Biochemist: The target is an RNA-binding protein from Flavobacteriia: MTEALNDFKAQNKLQKGFARVDVETAWKEVMGNGIMTYTTQIKYSGTTLFISLSSSVLREELLYGRTKIMENLNKHLGSDMIEKLVLR

The starting nanobody, numbered sequentially along its chain, is: EVQLLESGGGEVQPGGSLRLSCAASGFRFEFSEMSWYRQAPGKQREWVSTITGRGNTDYAESVKGRFTISRDNAKNTLYLQMSSLRAEDTAVYYCATEFYDPSSPVGRAQSYWGQGTLVTVKP

Modelled complex:
């Protein structure tokens, strides 16, 4: 029991590390270089993806499509890893 | 719908100059990364230059110092100022972009290309 739980915890920590890298890569690949030029920070914490943008006009435009962006990111990832997308 | 239309091609003497234009519509031009490519007869399409939405530029080594990429976001127009033209610059020049369309069923950024404009540098 204790060994299996510790192995499970170690495996989950690795998976969360890979999940974070995969999510950050997904933003770049789904949104493209144009939007990446205005992206100043990508942070994935828990199941929330935080994106910092250097243009308020772009942020407002992406806010209108936030749900679809999140669906497209999860489609690219192959699972519903993102439950909330925050544009700041 | 995305449209890219190149113009300004023609015949020119060696050492001459031309300015190419690319009129863009159907997307938010200011947030796009825009590029020029060219394809000589019998050769593969090659990258020439790229300009970001913020105005940062990059060039293929073969054109550095001779070509200048620029954009006018108010007119949704991309430019390529070509000078000191050589016979090896003879090609069809293409305008290209990659952008994310949230309404597209593909669900990711895609590449879009113009029809091209021919530049011929006389021998």
């Amino acid at each position: 029991m204790t060994e299996a739980l510790n192995d499970f915890k170690a495996q989950n920590k690795l998976q969360k590390g890979f999940a974070r890298v995969d999510v950050e890569t997904a933003w770049k690949e789904v949104m493209g270089n144009g939007i990446m030029t205005y992206t100043t920070q990508i942070k994935y914490s828990g199941t929330t993806l935080f994106i910092s943008l250097s243009s308020s006009v772009l942020r407002e435009e992406l806010l209108y499509g936030r749900t679809k962006i999140m669906e497209n990111l999860n489609k690219h990832l192959g699972s519903d890893m993102i439950e909330k997308l925050v544009l700041r | 719908e995305v449209q890219l239309l190149e113009s300004g091609g023609g015949e020119v003497q060696p050492g001459g100059s031309l300015r190419l234009s690319c009129a863009a519509s159907g997307f938010r031009f200011e947030f796009s990364e825009m590029s020029w490519y060219r394809q000589a007869p019998g050769k593969q399409r090659e990258w020439v230059s790229t300009i970001t939405g913020r105005g940062n530029t990059d060039y293929a080594e073969s054109v550095k110092g001779r070509f200048t990429i620029s954009r006018d976001n108010a007119k949704n127009t991309l430019y390529l100022q070509m000078s000191s033209l050589r016979a090896e610059d003879t090609a069809v020049y293409y305008c290209a972009t990659e952008f994310y369309d949230p309404s597209s069923p593909v669900g990711r950024a895609q590449s879009y290309w113009g029809q091209g404009t021919l530049v011929t540098v006389k021998p």

Structural biologist: All the structures and binding outcomes here are computed predictions, not measurements.

Biochemist: What happens to binding when the nanobody has isoleucine in place of Ser32 and glutamate in place of Gly107?

Structural biologist: It likely drops sharply. Originally, Ser32 just brushes the target's Gly34, and Gly107 its Val30 and Asn72. Larger residues may crowd these spots, but the variant has no reliable bound structure, and I cannot blame either substitution alone.

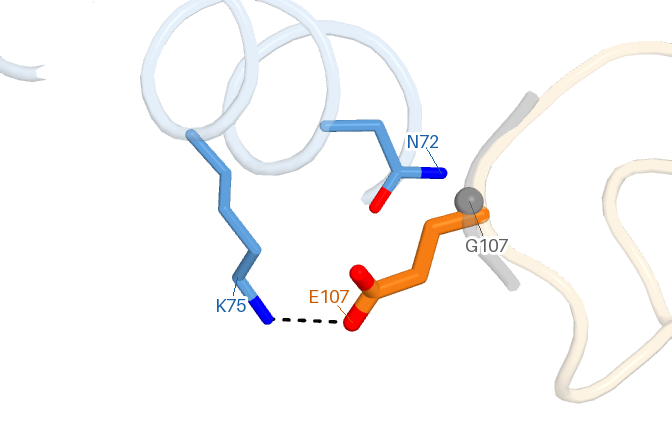
Glutamate in place of Gly107 near target Asn72 and Lys75, with the old residue gray, the new one orange and the target's residues blue. Throughout, dashed lines are the polar contacts of just the one model drawn; the text follows the consensus of the predictions, so the two can differ.

Biochemist: Is a design with glutamine in place of Glu98 and serine in place of Pro102 likely to gain or lose affinity?

Structural biologist: Likely to lose a great deal, with no convincing placement on the target. In the starting CDR3 loop, Glu98 lightly touches target Gly32 and Asn33, while Pro102 grazes target Lys68 and Asn72. The charge or the proline's rigidity may help shape the loop.

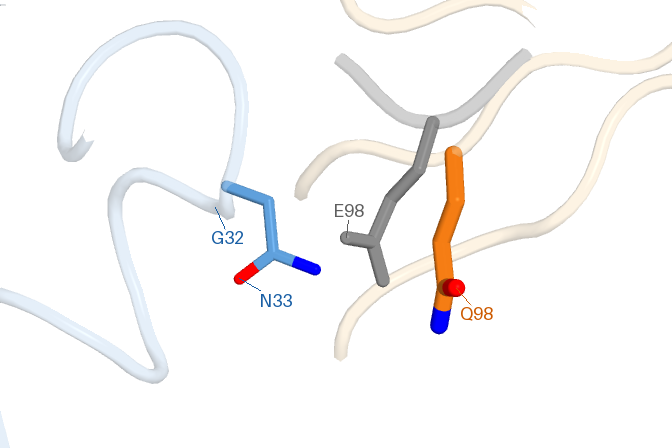
Glutamine in place of Glu98, overlaid on the earlier pose beside target Gly32 and Asn33.

Biochemist: How does isoleucine in place of Glu33 compare with the running best?

Structural biologist: Its predicted affinity falls far short. The binder's Glu33 rests against the target's Asn33 and hydrogen-bonds to it. Isoleucine's side chain cannot make that bond, which may be why no dependable complex emerges.

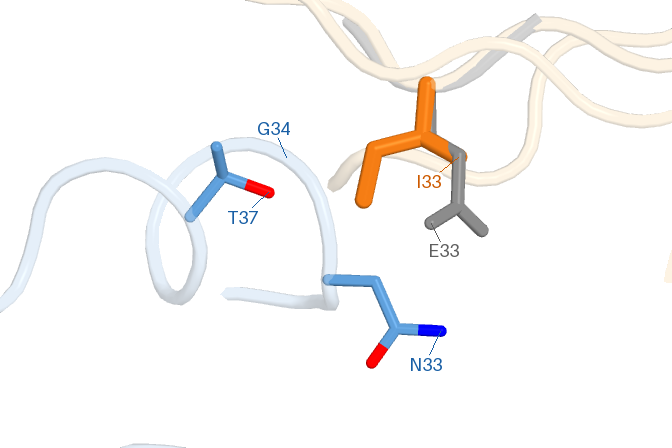
Isoleucine in place of Glu33, overlaid on the earlier pose beside target Asn33, Gly34 and Thr37.

Biochemist: If the binder carried isoleucine in place of Arg54 and valine in place of both Tyr100 and Arg108, would binding get stronger?

Structural biologist: No, it is predicted to weaken greatly. Arg54 lies against target Thr37 and Tyr38 and hydrogen-bonds to Ser54. Tyr100 covers the target's hydrophobic Val30, Met31 and Ile69 and bonds to its Asn72, while Arg108 also meets Val30. The replacements lack that reach and those polar groups, but their contacts are uncertain and their effects inseparable.

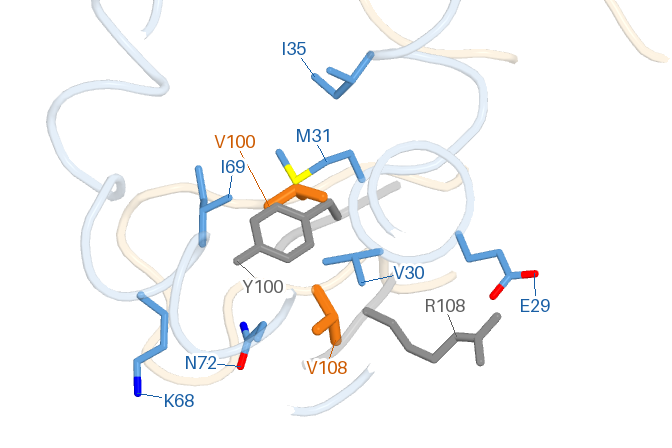
Valine in place of Tyr100 and Arg108, near target Val30, Met31, Ile69 and Asn72.

Biochemist: Would asparagine in place of Thr52 strengthen the binder's grip?

Structural biologist: Yes, predicted binding strengthens, and this becomes the running best. Thr52, in CDR2, scarcely reaches the target's Thr37, whereas asparagine settles against it. The slightly longer polar side chain probably closes a gap beside that helix.

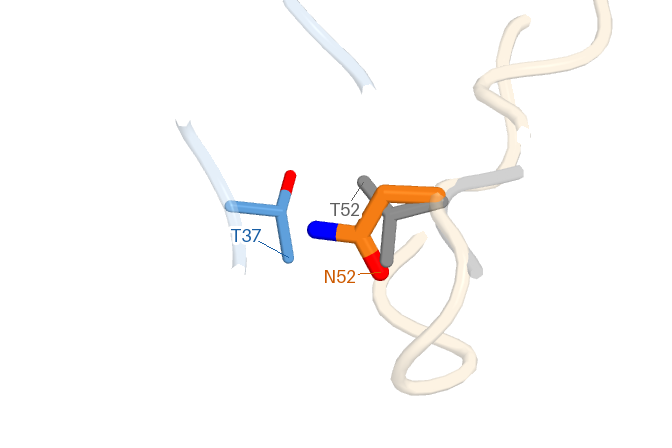
Asparagine in place of Thr52, beside target Thr37.

Biochemist: With Asn52 kept, what happens with threonine in place of Arg28?

Structural biologist: Binding likely stays put, so Arg28 remains. This CDR1 arginine leans on target Glu61 and forms a salt bridge with it. Threonine keeps the packing and offers a hydrogen bond instead, while the binder's Phe31 gains contact with Glu61. These may offset the lost charge pair.

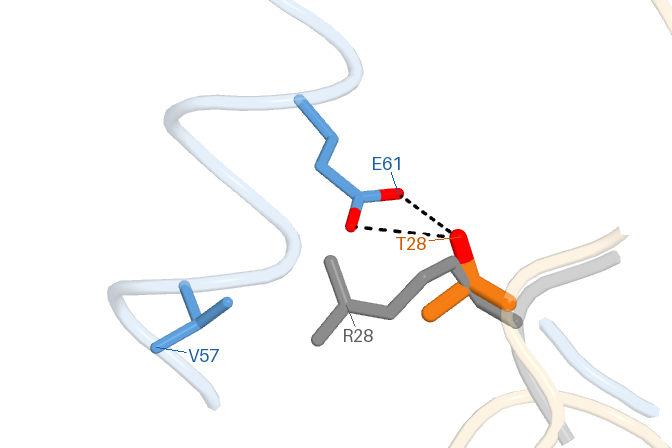
Threonine in place of Arg28, near target Val57 and Glu61.

Biochemist: Assess lysine in place of Arg28 with tyrosine in place of Gly107. Does affinity rise or fall?

Structural biologist: It likely falls. Lysine preserves the salt bridge to target Glu61 but loses the packing. Tyrosine presses on target Asn72 and Lys75, where glycine made little contact, and the backbone hydrogen bond from binder Pro105 to Lys75 disappears. The ring may displace the loop, though either substitution could be responsible.

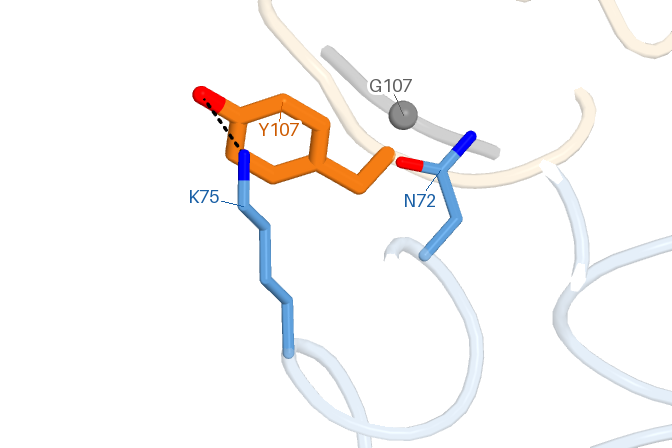
Tyrosine in place of Gly107, beside target Asn72 and Lys75.

Biochemist: How does leucine in place of Arg28 measure up to the running best?

Structural biologist: It matches closely in predicted affinity and is not kept. Leucine still sits against target Glu61, suggesting the salt bridge is dispensable. Elsewhere, binder Glu30 loses its backbone bond to target Tyr38, and binder Asn52 its packing against target Thr37. The contacts don't explain why those losses cost so little.

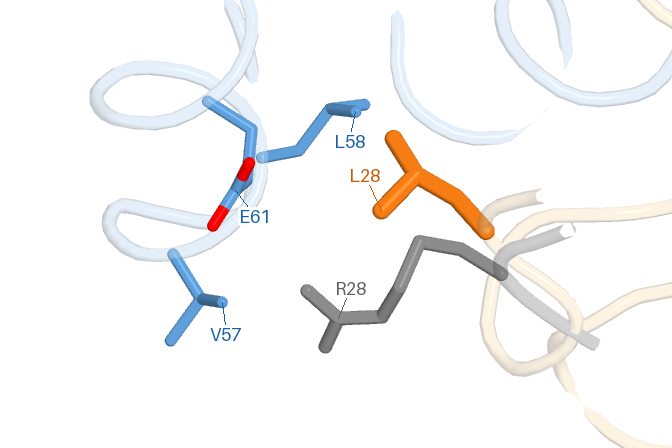
Leucine in place of Arg28, near target Val57, Leu58 and Glu61.

Biochemist: If the binder had tyrosine in place of Arg108, would it bind more strongly?

Structural biologist: No, binding is expected to weaken. Both residues contact target Val30, but the binder's Pro105 again loses its backbone bond to target Lys75. A broad, rigid ring may suit this part of CDR3 less well than a flexible chain.

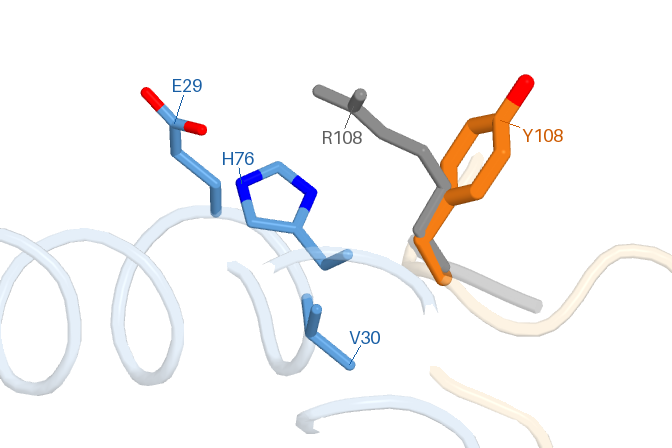
Tyrosine in place of Arg108, near target Glu29, Val30 and His76.

Biochemist: Would phenylalanine in place of Gly53 tighten the grip?

Structural biologist: No, the modelled grip weakens drastically, leaving no trustworthy binding arrangement. Gly53 hydrogen-bonds through its backbone to target Tyr38. That close approach probably leaves no room for a ring, or needs a backbone shape that glycine adopts most easily.

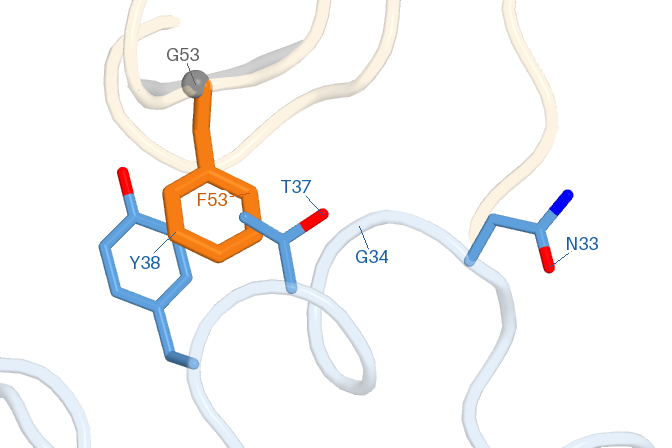
Phenylalanine in place of Gly53, overlaid on the earlier pose near target Gly34, Thr37 and Tyr38.

Biochemist: What happens with alanine in place of Ser32, aspartate in place of Pro105 and lysine in place of Arg108?

Structural biologist: Binding likely holds steady, and the running best stands. Alanine gives up serine's faint touch on target Gly34, and lysine meets target Val30 as arginine did. Aspartate only skims target Lys75, without proline's backbone bond, so losing that bond need not be costly.

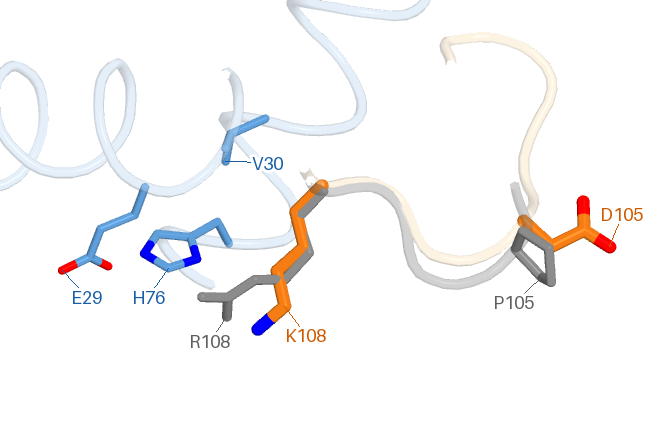
Lysine in place of Arg108 and aspartate in place of Pro105, with target Glu29, Val30 and His76.

Biochemist: Should I expect a gain or a loss from lysine in place of Arg54 and threonine in place of Ser111?

Structural biologist: A gain in affinity is likely, and both carry forward. Lysine stays against target Thr37 and Tyr38, though here without arginine's hydrogen bond to Ser54. Neither residue at binder position 111 makes lasting contact. Meanwhile, binder Glu98 gains packing against target Gly32, and binder Pro102 a backbone bond to target Asn72. CDR3 may seat better, through either substitution or both.

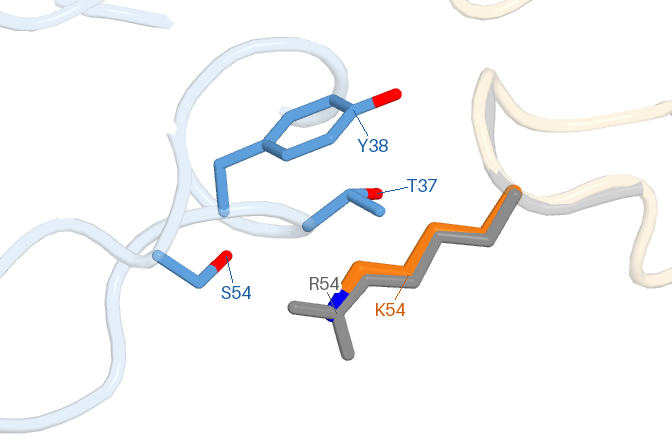
Lysine in place of Arg54, beside target Thr37, Tyr38 and Ser54.

Biochemist: How does a design with threonine in place of Arg28, glutamine in place of Glu30 and valine in place of Arg108 compare?

Structural biologist: Its computed affinity is about level with the running best, so it is set aside. Threonine again trades the salt bridge with target Glu61 for a hydrogen bond. Glu30 only brushes target Tyr38 in the running best, and glutamine brushes both that and Val57. Valine retains arginine's contact with target Val30 but not Glu29.

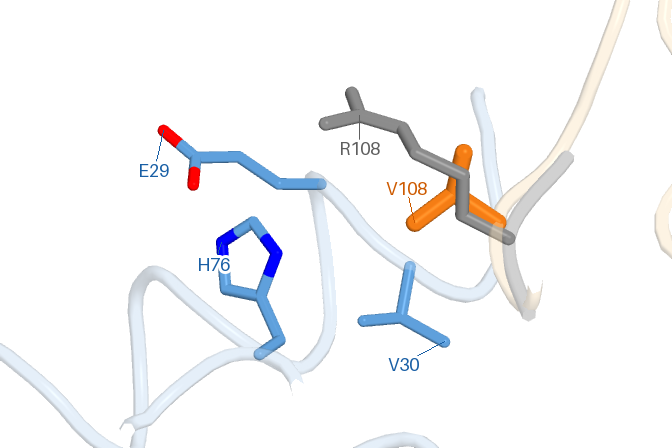
Valine in place of Arg108, near target Glu29, Val30 and His76.

Biochemist: If the binder carried threonine in place of both Arg28 and Val106, plus valine in place of Arg108, would binding get stronger?

Structural biologist: Yes, it is predicted to, making this the running best. Thr28 hydrogen-bonds to target Glu61, Val108 holds target Val30, and Thr106 grazes target Lys75, where valine had no stable contact. Binder Phe31 gains contact with Glu61, while binder Glu98 now meets target Asn33 and bonds to the backbone of Gly34. Relative to the previous design, this one both adds Thr106 and retains Glu30, so neither earns sole credit.

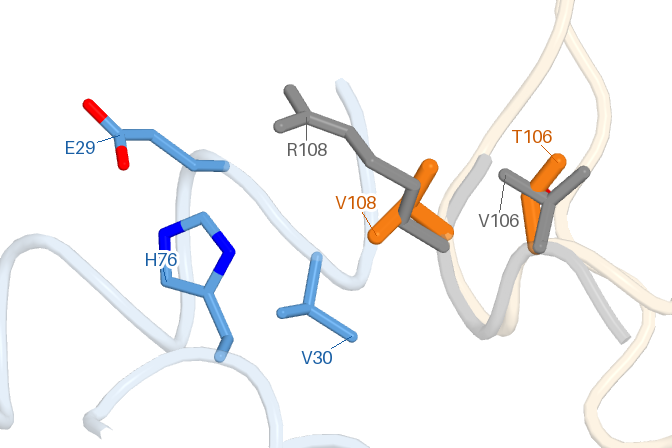
Valine in place of Arg108 and threonine in place of Val106, with target Glu29, Val30 and His76.

Biochemist: Would arginine in place of Glu30 and tyrosine in place of Phe31 strengthen the hold?

Structural biologist: No, the predicted hold weakens. Arginine loses Glu30's backbone bond to target Tyr38. Tyrosine keeps phenylalanine's contacts with target Tyr38, Val57 and Leu58, but not Glu61. Binder Lys54 and Glu98 also lose their hydrogen bonds to target Ser54 and Gly34, both present in the running best. The charge reversal or the added hydroxyl could be shifting the interface.

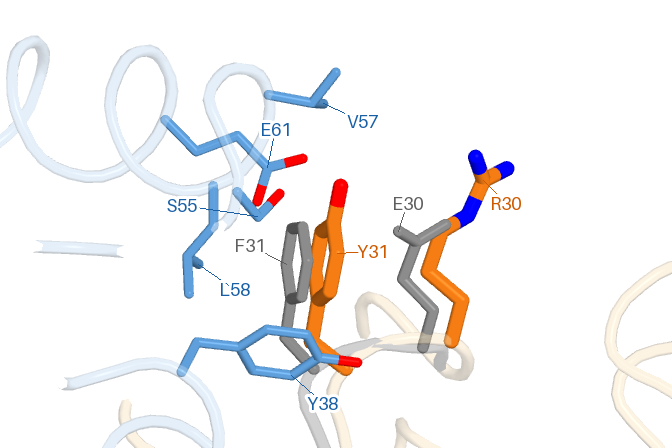
Tyrosine in place of Phe31 and arginine in place of Glu30, near target Tyr38, Val57, Leu58 and Glu61.

Biochemist: What happens with isoleucine in place of Gly53, threonine in place of Gly107 and leucine in place of Ala109?

Structural biologist: Binding likely plummets, and the new contacts cannot be assigned with confidence. Beforehand, Gly53 bonds to target Tyr38, Gly107 skims target Val30 and Asn72, and Ala109 shares a backbone-to-backbone hydrogen bond with Val30. Bulk at any of these positions might obstruct a close approach.

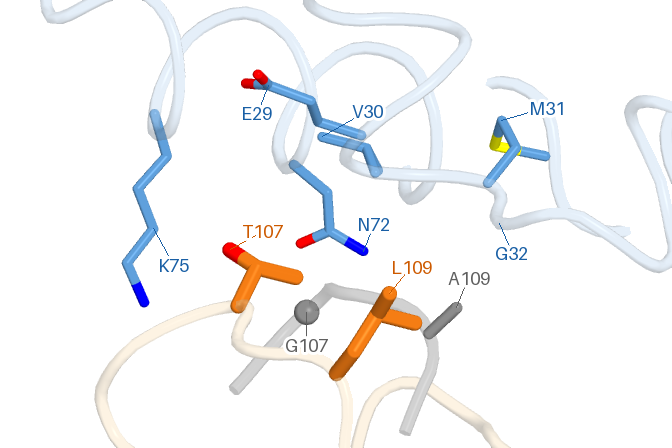
Leucine in place of Ala109 and threonine in place of Gly107, overlaid on the earlier pose near target Val30, Met31 and Asn72.

Biochemist: Is affinity gained or lost with threonine in place of Ser32 and serine in place of Pro105?

Structural biologist: Likely lost, so neither is kept. Threonine touches target Gly34 as lightly as serine did. Ser105 makes a backbone bond to target Lys75, which proline only grazes in the running best. However, binder Glu30 loses its bond to target Tyr38, and binder Pro102 its contact with target Ile69. Those losses may outweigh the local gain.

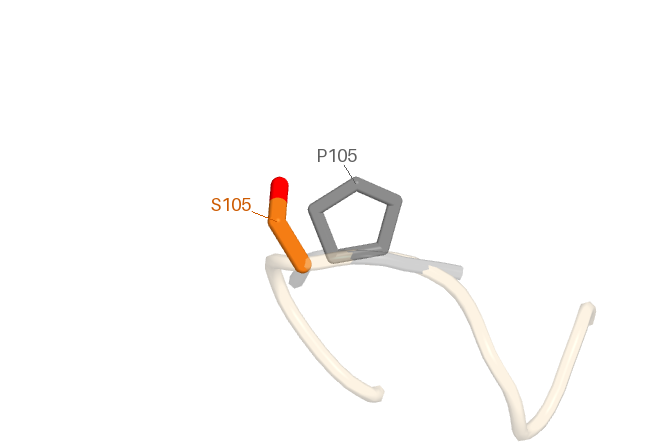
Serine in place of Pro105, with no target residue close enough to be drawn.

Biochemist: Which design is best overall?

Structural biologist: The one carrying Thr28, Asn52, Lys54, Thr106, Val108 and Thr111. It is predicted to bind far better than the start, with moderate confidence in the modelled interface. Its sequence is: EVQLLESGGGEVQPGGSLRLSCAASGFTFEFSEMSWYRQAPGKQREWVSTINGKGNTDYAESVKGRFTISRDNAKNTLYLQMSSLRAEDTAVYYCATEFYDPSSPTGVAQTYWGQGTLVTVKP

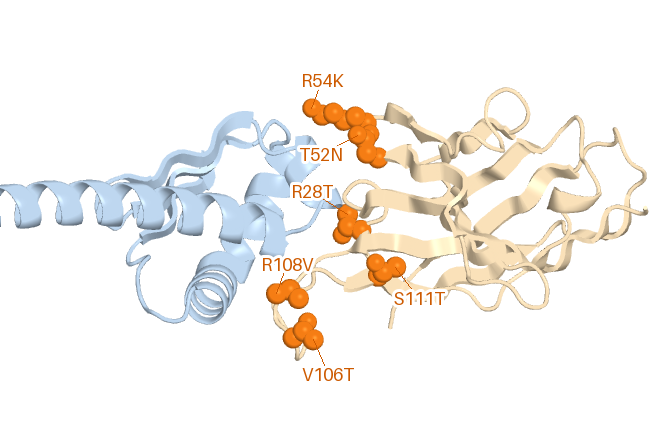
The whole final complex, with the target pale blue, the binder pale orange and side chains that differ from the start as orange spheres.

Biochemist: So what does this target want from a binder?

Structural biologist: The predictions favor aromatic residues on two largely hydrophobic patches: Phe31 against target Tyr38, Val57 and Leu58, and Tyr100 against target Val30, Met31, Ile35 and Ile69, with a hydrogen bond to Asn72. Neither is varied alone, so their importance is inferred mainly from contacts.

Around them, polar side chains are favored: Glu33 for target Asn33, Asn52 for target Thr37, Lys54 for target Thr37, Tyr38 and Ser54, and Glu98 for the target backbone at Asn33 and Gly34. The binder's Glu30, Gly53, Pro102 and Ala109 add backbone hydrogen bonds, which argues for preserving those loop shapes.

Binder position 28 accepts arginine, threonine or leucine against target Glu61, and position 108 accepts arginine, lysine or valine against target Val30. The predictions discourage tyrosine at binder position 108, isoleucine at 33 and bulk at 53. Enlarging Gly107 or Ser32 also looks risky, though that evidence comes only from combined substitutions.